Researcher: The target is the anti-sigma factor antagonist: MTDKKNGTTKEKLTFERKEASKGFVVLSLIGDLDMWTLPLAKERINGLVQEGKVKIVLDLERMNYIDSSGLGFFIGSLKKLRDAGGDLILINLNAYIYGIFKLIQLQHIIQTYDSLEEASKHF

The starting nanobody, numbered sequentially along its chain, is: EVQLVESGGGLVQPGRSLTLSCAASGSTSSIYIEGWYRQAPGKQRELVAAILLDLTYYADSVKGRFTISRDNAKNSIYLQMNSLRPEDTALYYCARNDFDLGLTTYWGQGTQVTVSS

Modelled complex:
Amino acid sequence: MTDKKNGTTKEKLTFERKEASKGFVVLSLIGDLDMWTLPLAKERINGLVQEGKVKIVLDLERMNYIDSSGLGFFIGSLKKLRDAGGDLILINLNAYIYGIFKLIQLQHIIQTYDSLEEASKHF
Amino acid sequence: EVQLVESGGGLVQPGRSLTLSCAASGSTSSIYIEGWYRQAPGKQRELVAAILLDLTYYADSVKGRFTISRDNAKNSIYLQMNSLRPEDTALYYCARNDFDLGLTTYWGQGTQVTVSS
Repeated sequence: MTDKKNGTTKEKLTFERKEASKGFVVLSLIGDLDMWTLPLAKERINGLVQEGKVKIVLDLERMNYIDSSGLGFFIGSLKKLRDAGGDLILINLNAYIYGIFKLIQLQHIIQTYDSLEEASKHF
Repeated sequence: EVQLVESGGGLVQPGRSLTLSCAASGSTSSIYIEGWYRQAPGKQRELVAAILLDLTYYADSVKGRFTISRDNAKNSIYLQMNSLRPEDTALYYCARNDFDLGLTTYWGQGTQVTVSS
């Protein structure tokens, strides 16, 4: 069987996309965000920017795992979107991820909210 | 590895100003949060100001009096402290939180700020 192929046959990170009426995109990250899945996440952000979609909400409700590479992805994405005239907002951080954000004060730099409804008020 | 060196601390009277500097050297990722923390005797270290790209944060106790800035060419950050008060007396540290691989925080040695009449 093909289970040994190039990581793509057993994806640890998948995505769901939804367009919002106010012109921002909601992108759900599902699974693990680490050094092995980081290229997939970067590709999705790059693709949205190429489509002119630069106002993005990341929904983290179904994230299982994140490491320092994943935290770097949030910062790199914020910079890319801000440079393109947009912004990045995060929603539905679980207690583990939010605790990491508090430890390094990242919640003061990247807007985080408990719901999409709340986040939609800030674009 | 990153090395951080603070300077600019000293003894000043209330109402006066100081500028703290923090120069960074060594290898790091291109993505990091930098900030100023302070620790007064008998208290926990607290974040005073932080900067990421062009985004800034200030603790409520210093808003309007302190300004953080970054000089990318000198790989340095600054804390302009105006209208100093006795309660600003603390050991001030700069820190850099590197996010790419390994959630690593680099700390400077600290510089003392003492505000007394």

Modeller: All structures and binding outcomes here are predictions from a modelled interface, not measurements.

Researcher: The first trial is Y57S in the binder's CDR2, where tyrosine rests against target H108. What happens?

Modeller: Computed binding goes down, and the variant has no reliable pose. Serine is probably too small to replace the ring.

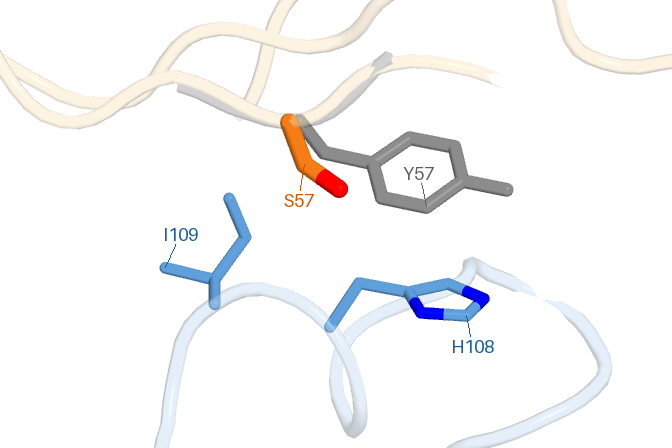
Y57S laid onto the earlier pose near target H108 and I109, with the old side chain gray, the new one orange and target residues blue. Dashes in these pictures mark polar contacts in a single prediction; a bond that most other predictions lack is treated as absent in the text.

Researcher: What about L52V with D100Q? L52 touches target I75 and I109, while D100 in CDR3 grazes target S68.

Modeller: The modelled interface improves greatly, and this becomes the baseline. Both positions keep their contacts, while binder L53 gains target I75 and binder L103 loses target L71. A smaller side chain may let CDR2 settle better, or removing a charge may help; the edits are not separated.

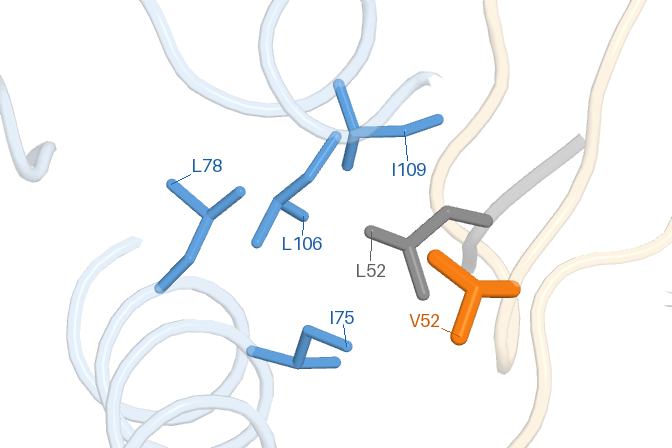
L52V among target I75, L78, L106 and I109.

Researcher: Next come D54G, L55F and Y57R. D54 forms a salt bridge with target K79, near the like-charged D83. L55 contacts target L78, K79 and I109, and Y57 meets target H108.

Modeller: The calculation strongly disfavors the set and cannot place the binder confidently. A lost salt bridge, crowding at 55 or a lost ring at 57 could each contribute.

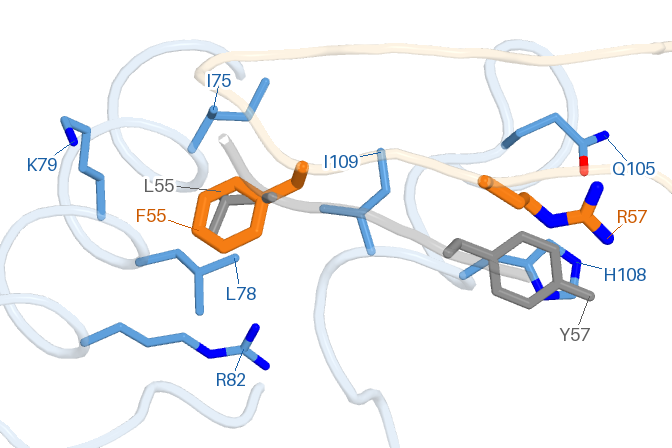
L55F and Y57R near target L78, K79, H108 and I109.

Researcher: And L53W, D54E and T56V? L53 lies against target I75 and K79, D54 pairs with that lysine, and T56 brushes target I109.

Modeller: Computed binding drops sharply. W53 and E54 keep the same partners, and V56 has no stable contact. These small shifts do not explain so large a loss.

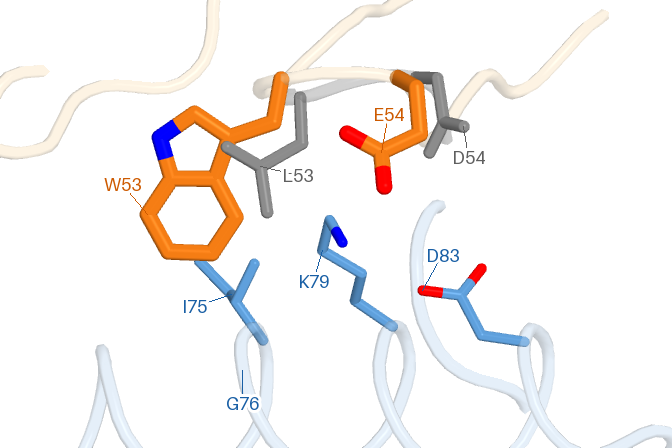
L53W and D54E beside target I75, K79 and D83.

Researcher: In CDR1, I33 touches target I104 and L106. How does I33Y fare?

Modeller: It is predicted to destabilize the complex. Tyrosine hydrogen-bonds to the target's Q105 backbone and contacts its Q105, L106 and I109, while the binder's F99 backbone bonds to target S68. These gains may not repay losing target I104 and putting a polar group on a hydrophobic patch.

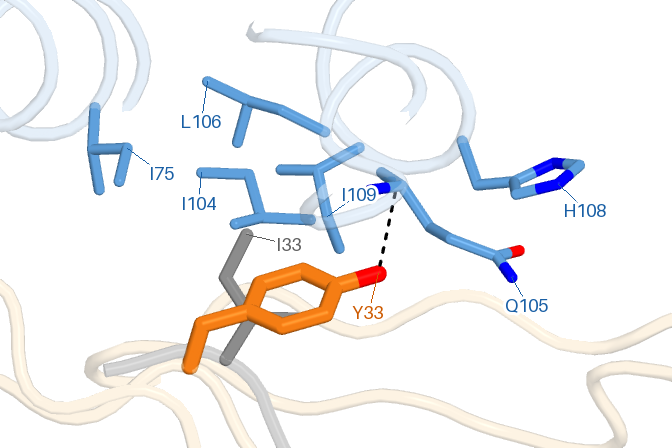
I33Y near target I104, Q105, L106 and I109.

Researcher: What does L55Y do, where leucine sits against target L78, K79 and I109?

Modeller: The modelled interface deteriorates badly, with no dependable pose. A long, rigid ring may not fit the space that leucine occupies.

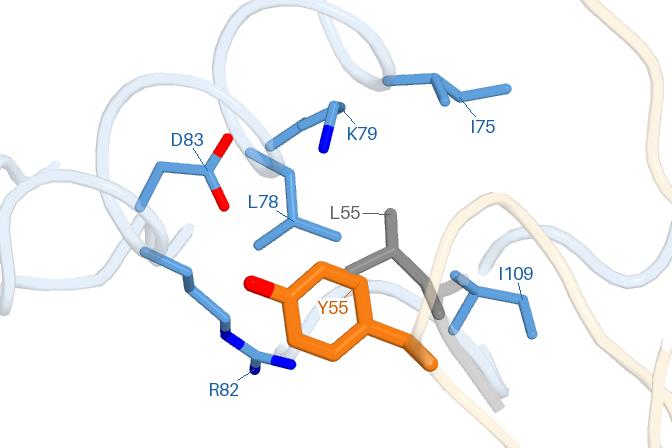
L55Y beside target L78, K79, R82 and I109.

Researcher: The binder's L103, in CDR3, contacts target I100. What follows from L103F?

Modeller: Computed binding goes up, and the edit is carried forward. Phenylalanine keeps that contact and also reaches the target's L71, L103 and I104, probably covering hydrophobic surface that leucine leaves open.

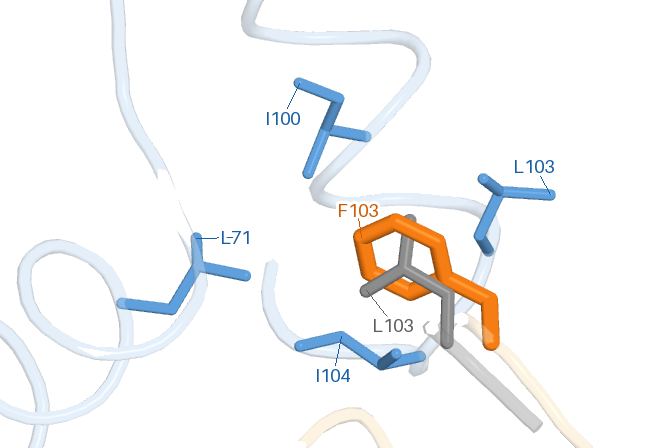
Binder L103F among target L71, I100, L103 and I104.

Researcher: Now take D54F, Y57N and Q100L. D54 pairs with target K79, Y57 leans on target H108, and Q100 skims target S68.

Modeller: Together they are predicted to destabilize the complex severely, and no trustworthy pose emerges. Losing both the salt bridge and the ring at 57 is a plausible cause, though no edit is isolated.

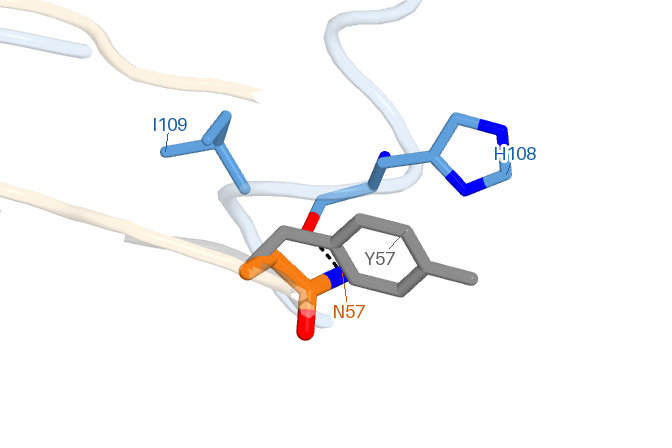
Y57N near target H108 and I109.

Researcher: How about Y57F alone, at that same contact with target H108?

Modeller: The calculation disfavors it. Phenylalanine still meets the histidine, so the contacts give no clear reason. Tyrosine's extra reach or polar edge may matter.

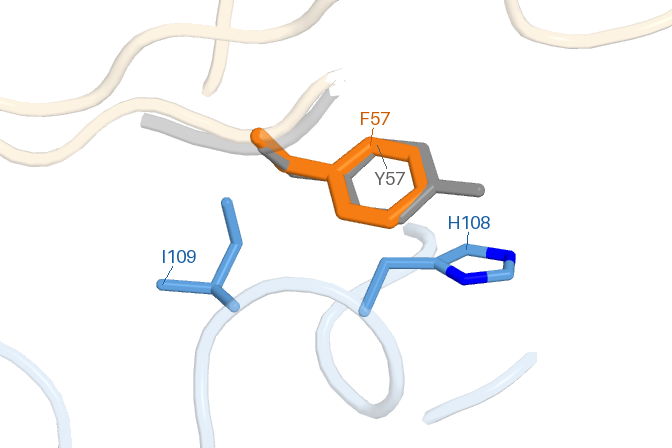
Y57F beside target H108 and I109.

Researcher: This trial combines D54N and F99Y. D54 bridges to target K79, and F99 in CDR3 covers target S68, L71, I75 and I104.

Modeller: Computed binding falls steeply. N54 has no persistent contact, while Y99 keeps the ring's partners and adds target G72. The missing salt bridge may be responsible, but so may the added hydroxyl among hydrophobic residues.

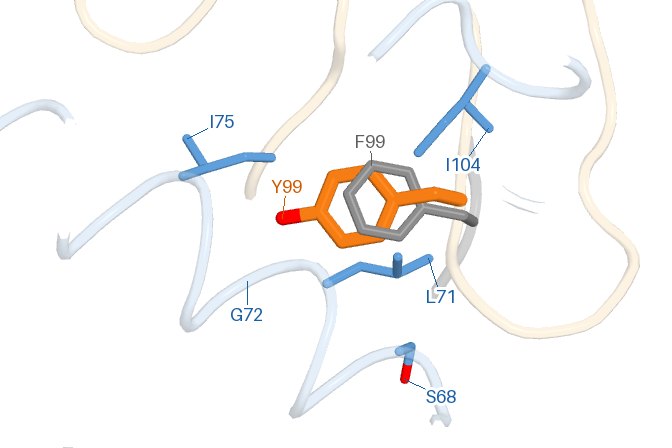
F99Y among target S68, L71, G72, I75 and I104.

Researcher: A50 in CDR2 only just reaches target I109. What does A50L give?

Modeller: It is predicted to stabilize the complex and joins the baseline. Leucine lies against target Q105 and H108, and binder F99 gains target G72. The longer side chain likely fills space that alanine leaves empty.

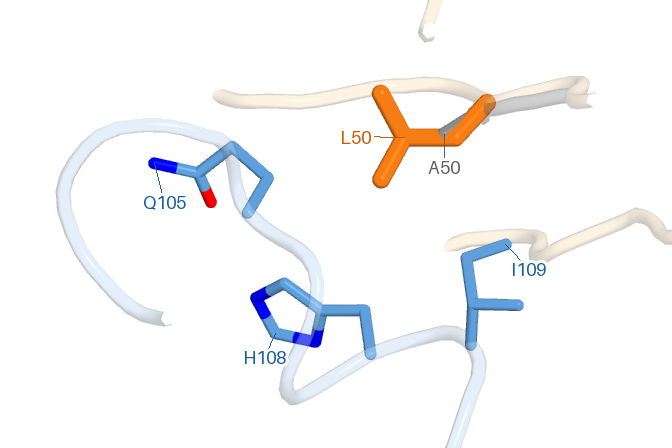
A50L near target Q105, H108 and I109.

Researcher: And F99L, replacing the ring that now touches target S68, L71, G72, I75 and I104?

Modeller: Computed binding is about level, so the baseline keeps F99. Leucine retains only target S68 and L71, adding a backbone hydrogen bond to the serine. Binder L47, L50 and F103 gain target Q105, I109 and D67 respectively, which may compensate.

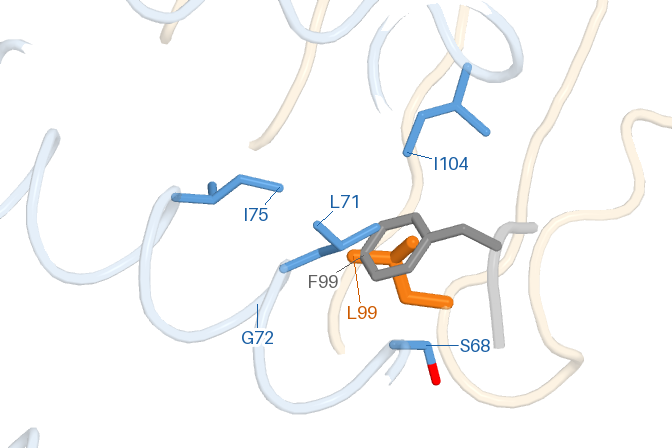
F99L near target S68, L71, I75 and I104.

Researcher: What about D54E alone? The aspartate pairs with target K79 but lies near target D83.

Modeller: The modelled interface holds about steady, and D54 stays. Glutamate keeps the salt bridge without the close like charge, so either acid seems to serve. That points toward L53W or T56V in the earlier combined loss, although the baseline has since changed.

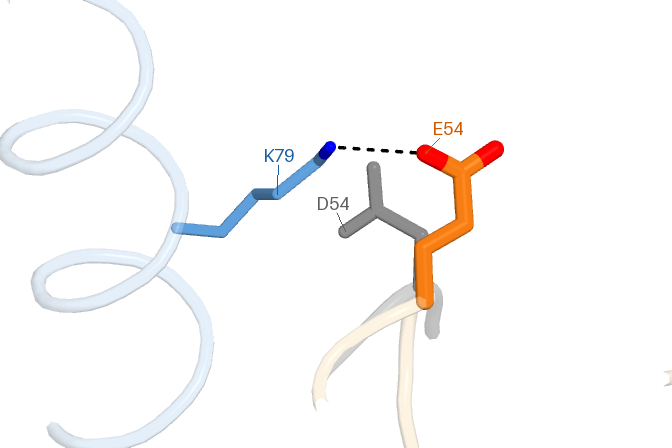
D54E beside target K79.

Researcher: Next are I31L, F99L and G102N. I31 grazes target I75, F99 spans the target patch around L71 and I104, and G102 has no lasting contact.

Modeller: The calculation is roughly indifferent, and none is kept. L31 brushes target G72 and I75, L99 holds only target I104, and N102 stays unengaged. The contacts do not explain why the reduced packing at 99 is tolerated.

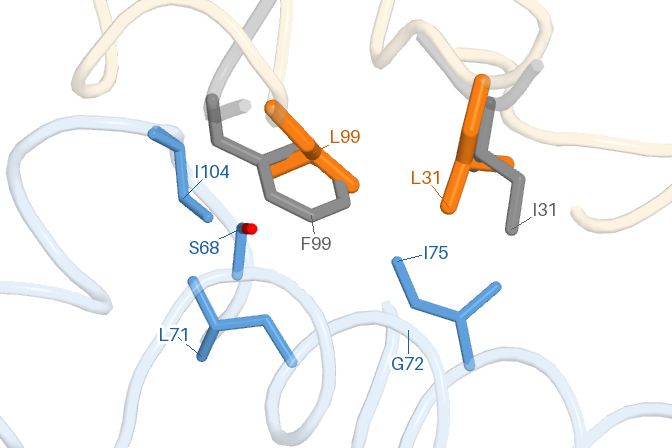
F99L and I31L near target S68, G72, I75 and I104.

Researcher: Suppose I31L comes with Y57W and Q100T. I31 skims target I75, Y57 meets target H108, and Q100 now rests on target S68.

Modeller: The modelled interface improves, and all three enter the baseline. L31 settles against target S68, which T100 only brushes, and W57 stays on target H108. Binder F103 regains target L103, while binder F99 loses target G72. Tryptophan's broad ring and polar NH may suit the histidine, but the credit belongs to the set.

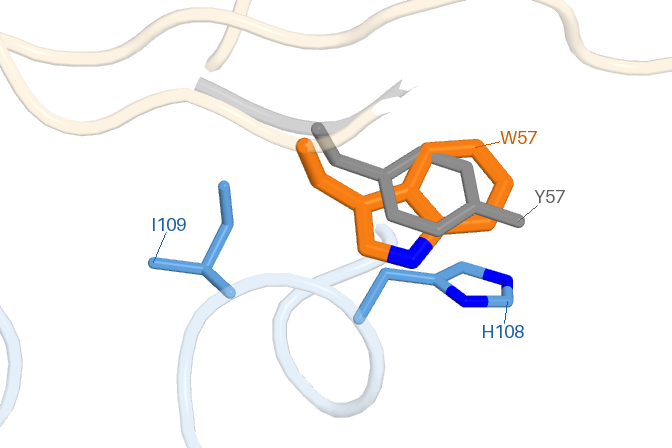
Y57W beside target H108 and I109.

Researcher: N97 in CDR3 lies against target I104. How does N97D do?

Modeller: Computed binding goes down. Aspartate keeps the contact, but probably pays for shedding water from its charge beside a hydrophobic side chain.

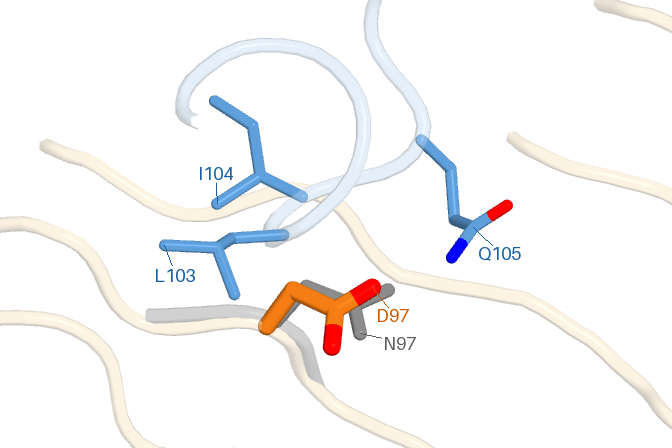
N97D near target L103, I104 and Q105.

Researcher: And I33T, where isoleucine now touches target I75, I104 and L106?

Modeller: The modelled interface deteriorates. Threonine trades that packing for a hydrogen bond to the target's I104 backbone. As with tyrosine, a polar bond seems a poor substitute for isoleucine's hydrophobic fit.

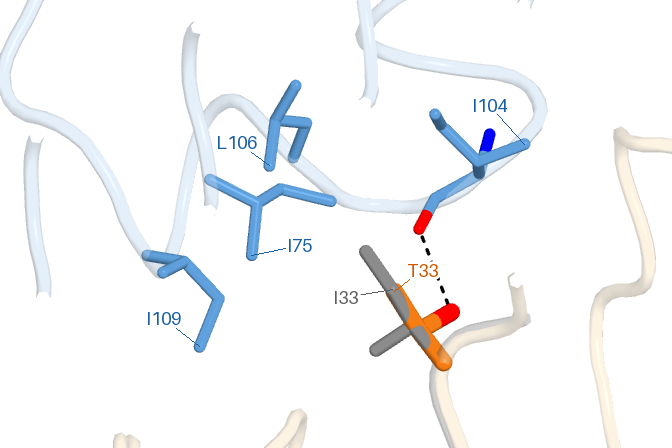
I33T among target I75, I104, L106 and I109.

Researcher: Which design is best overall?

Modeller: The one carrying I31L, A50L, L52V, Y57W, D100T and L103F relative to the start. Its pose is confident and its predicted binding far better: EVQLVESGGGLVQPGRSLTLSCAASGSTSSLYIEGWYRQAPGKQRELVALIVLDLTWYADSVKGRFTISRDNAKNSIYLQMNSLRPEDTALYYCARNDFTLGFTTYWGQGTQVTVSS

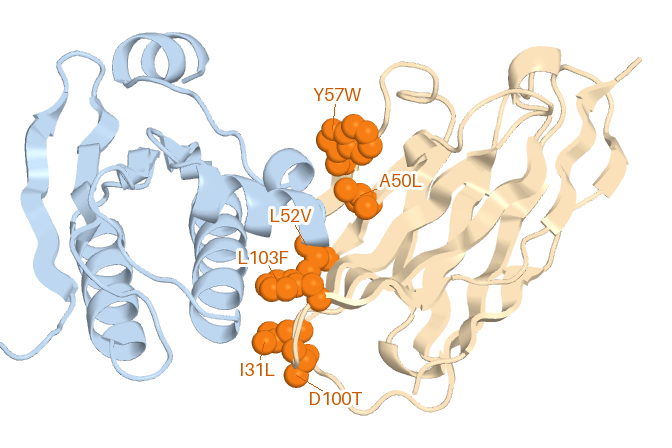
The final complex, with the target pale blue, the binder pale orange and side chains that differ from the start as orange spheres.

Researcher: What does this target want from a binder?

Modeller: The predictions favor well-fitted hydrophobic cover of the target's helical face around L71, I75, I104 and I109. On the binder, that means aliphatic side chains at 33, 50, 52, 53 and 55, phenylalanine at 103, and phenylalanine or leucine at 99. The favored designs also have an acid at 54 for target K79, and a large aromatic with a polar group at 57 for target H108.

The predictions disfavor tyrosine or threonine at 33, tyrosine at 55, serine or phenylalanine at 57, and a negative charge at 97. On this face, they appear to reward filling nonpolar space more than adding hydrogen bonds.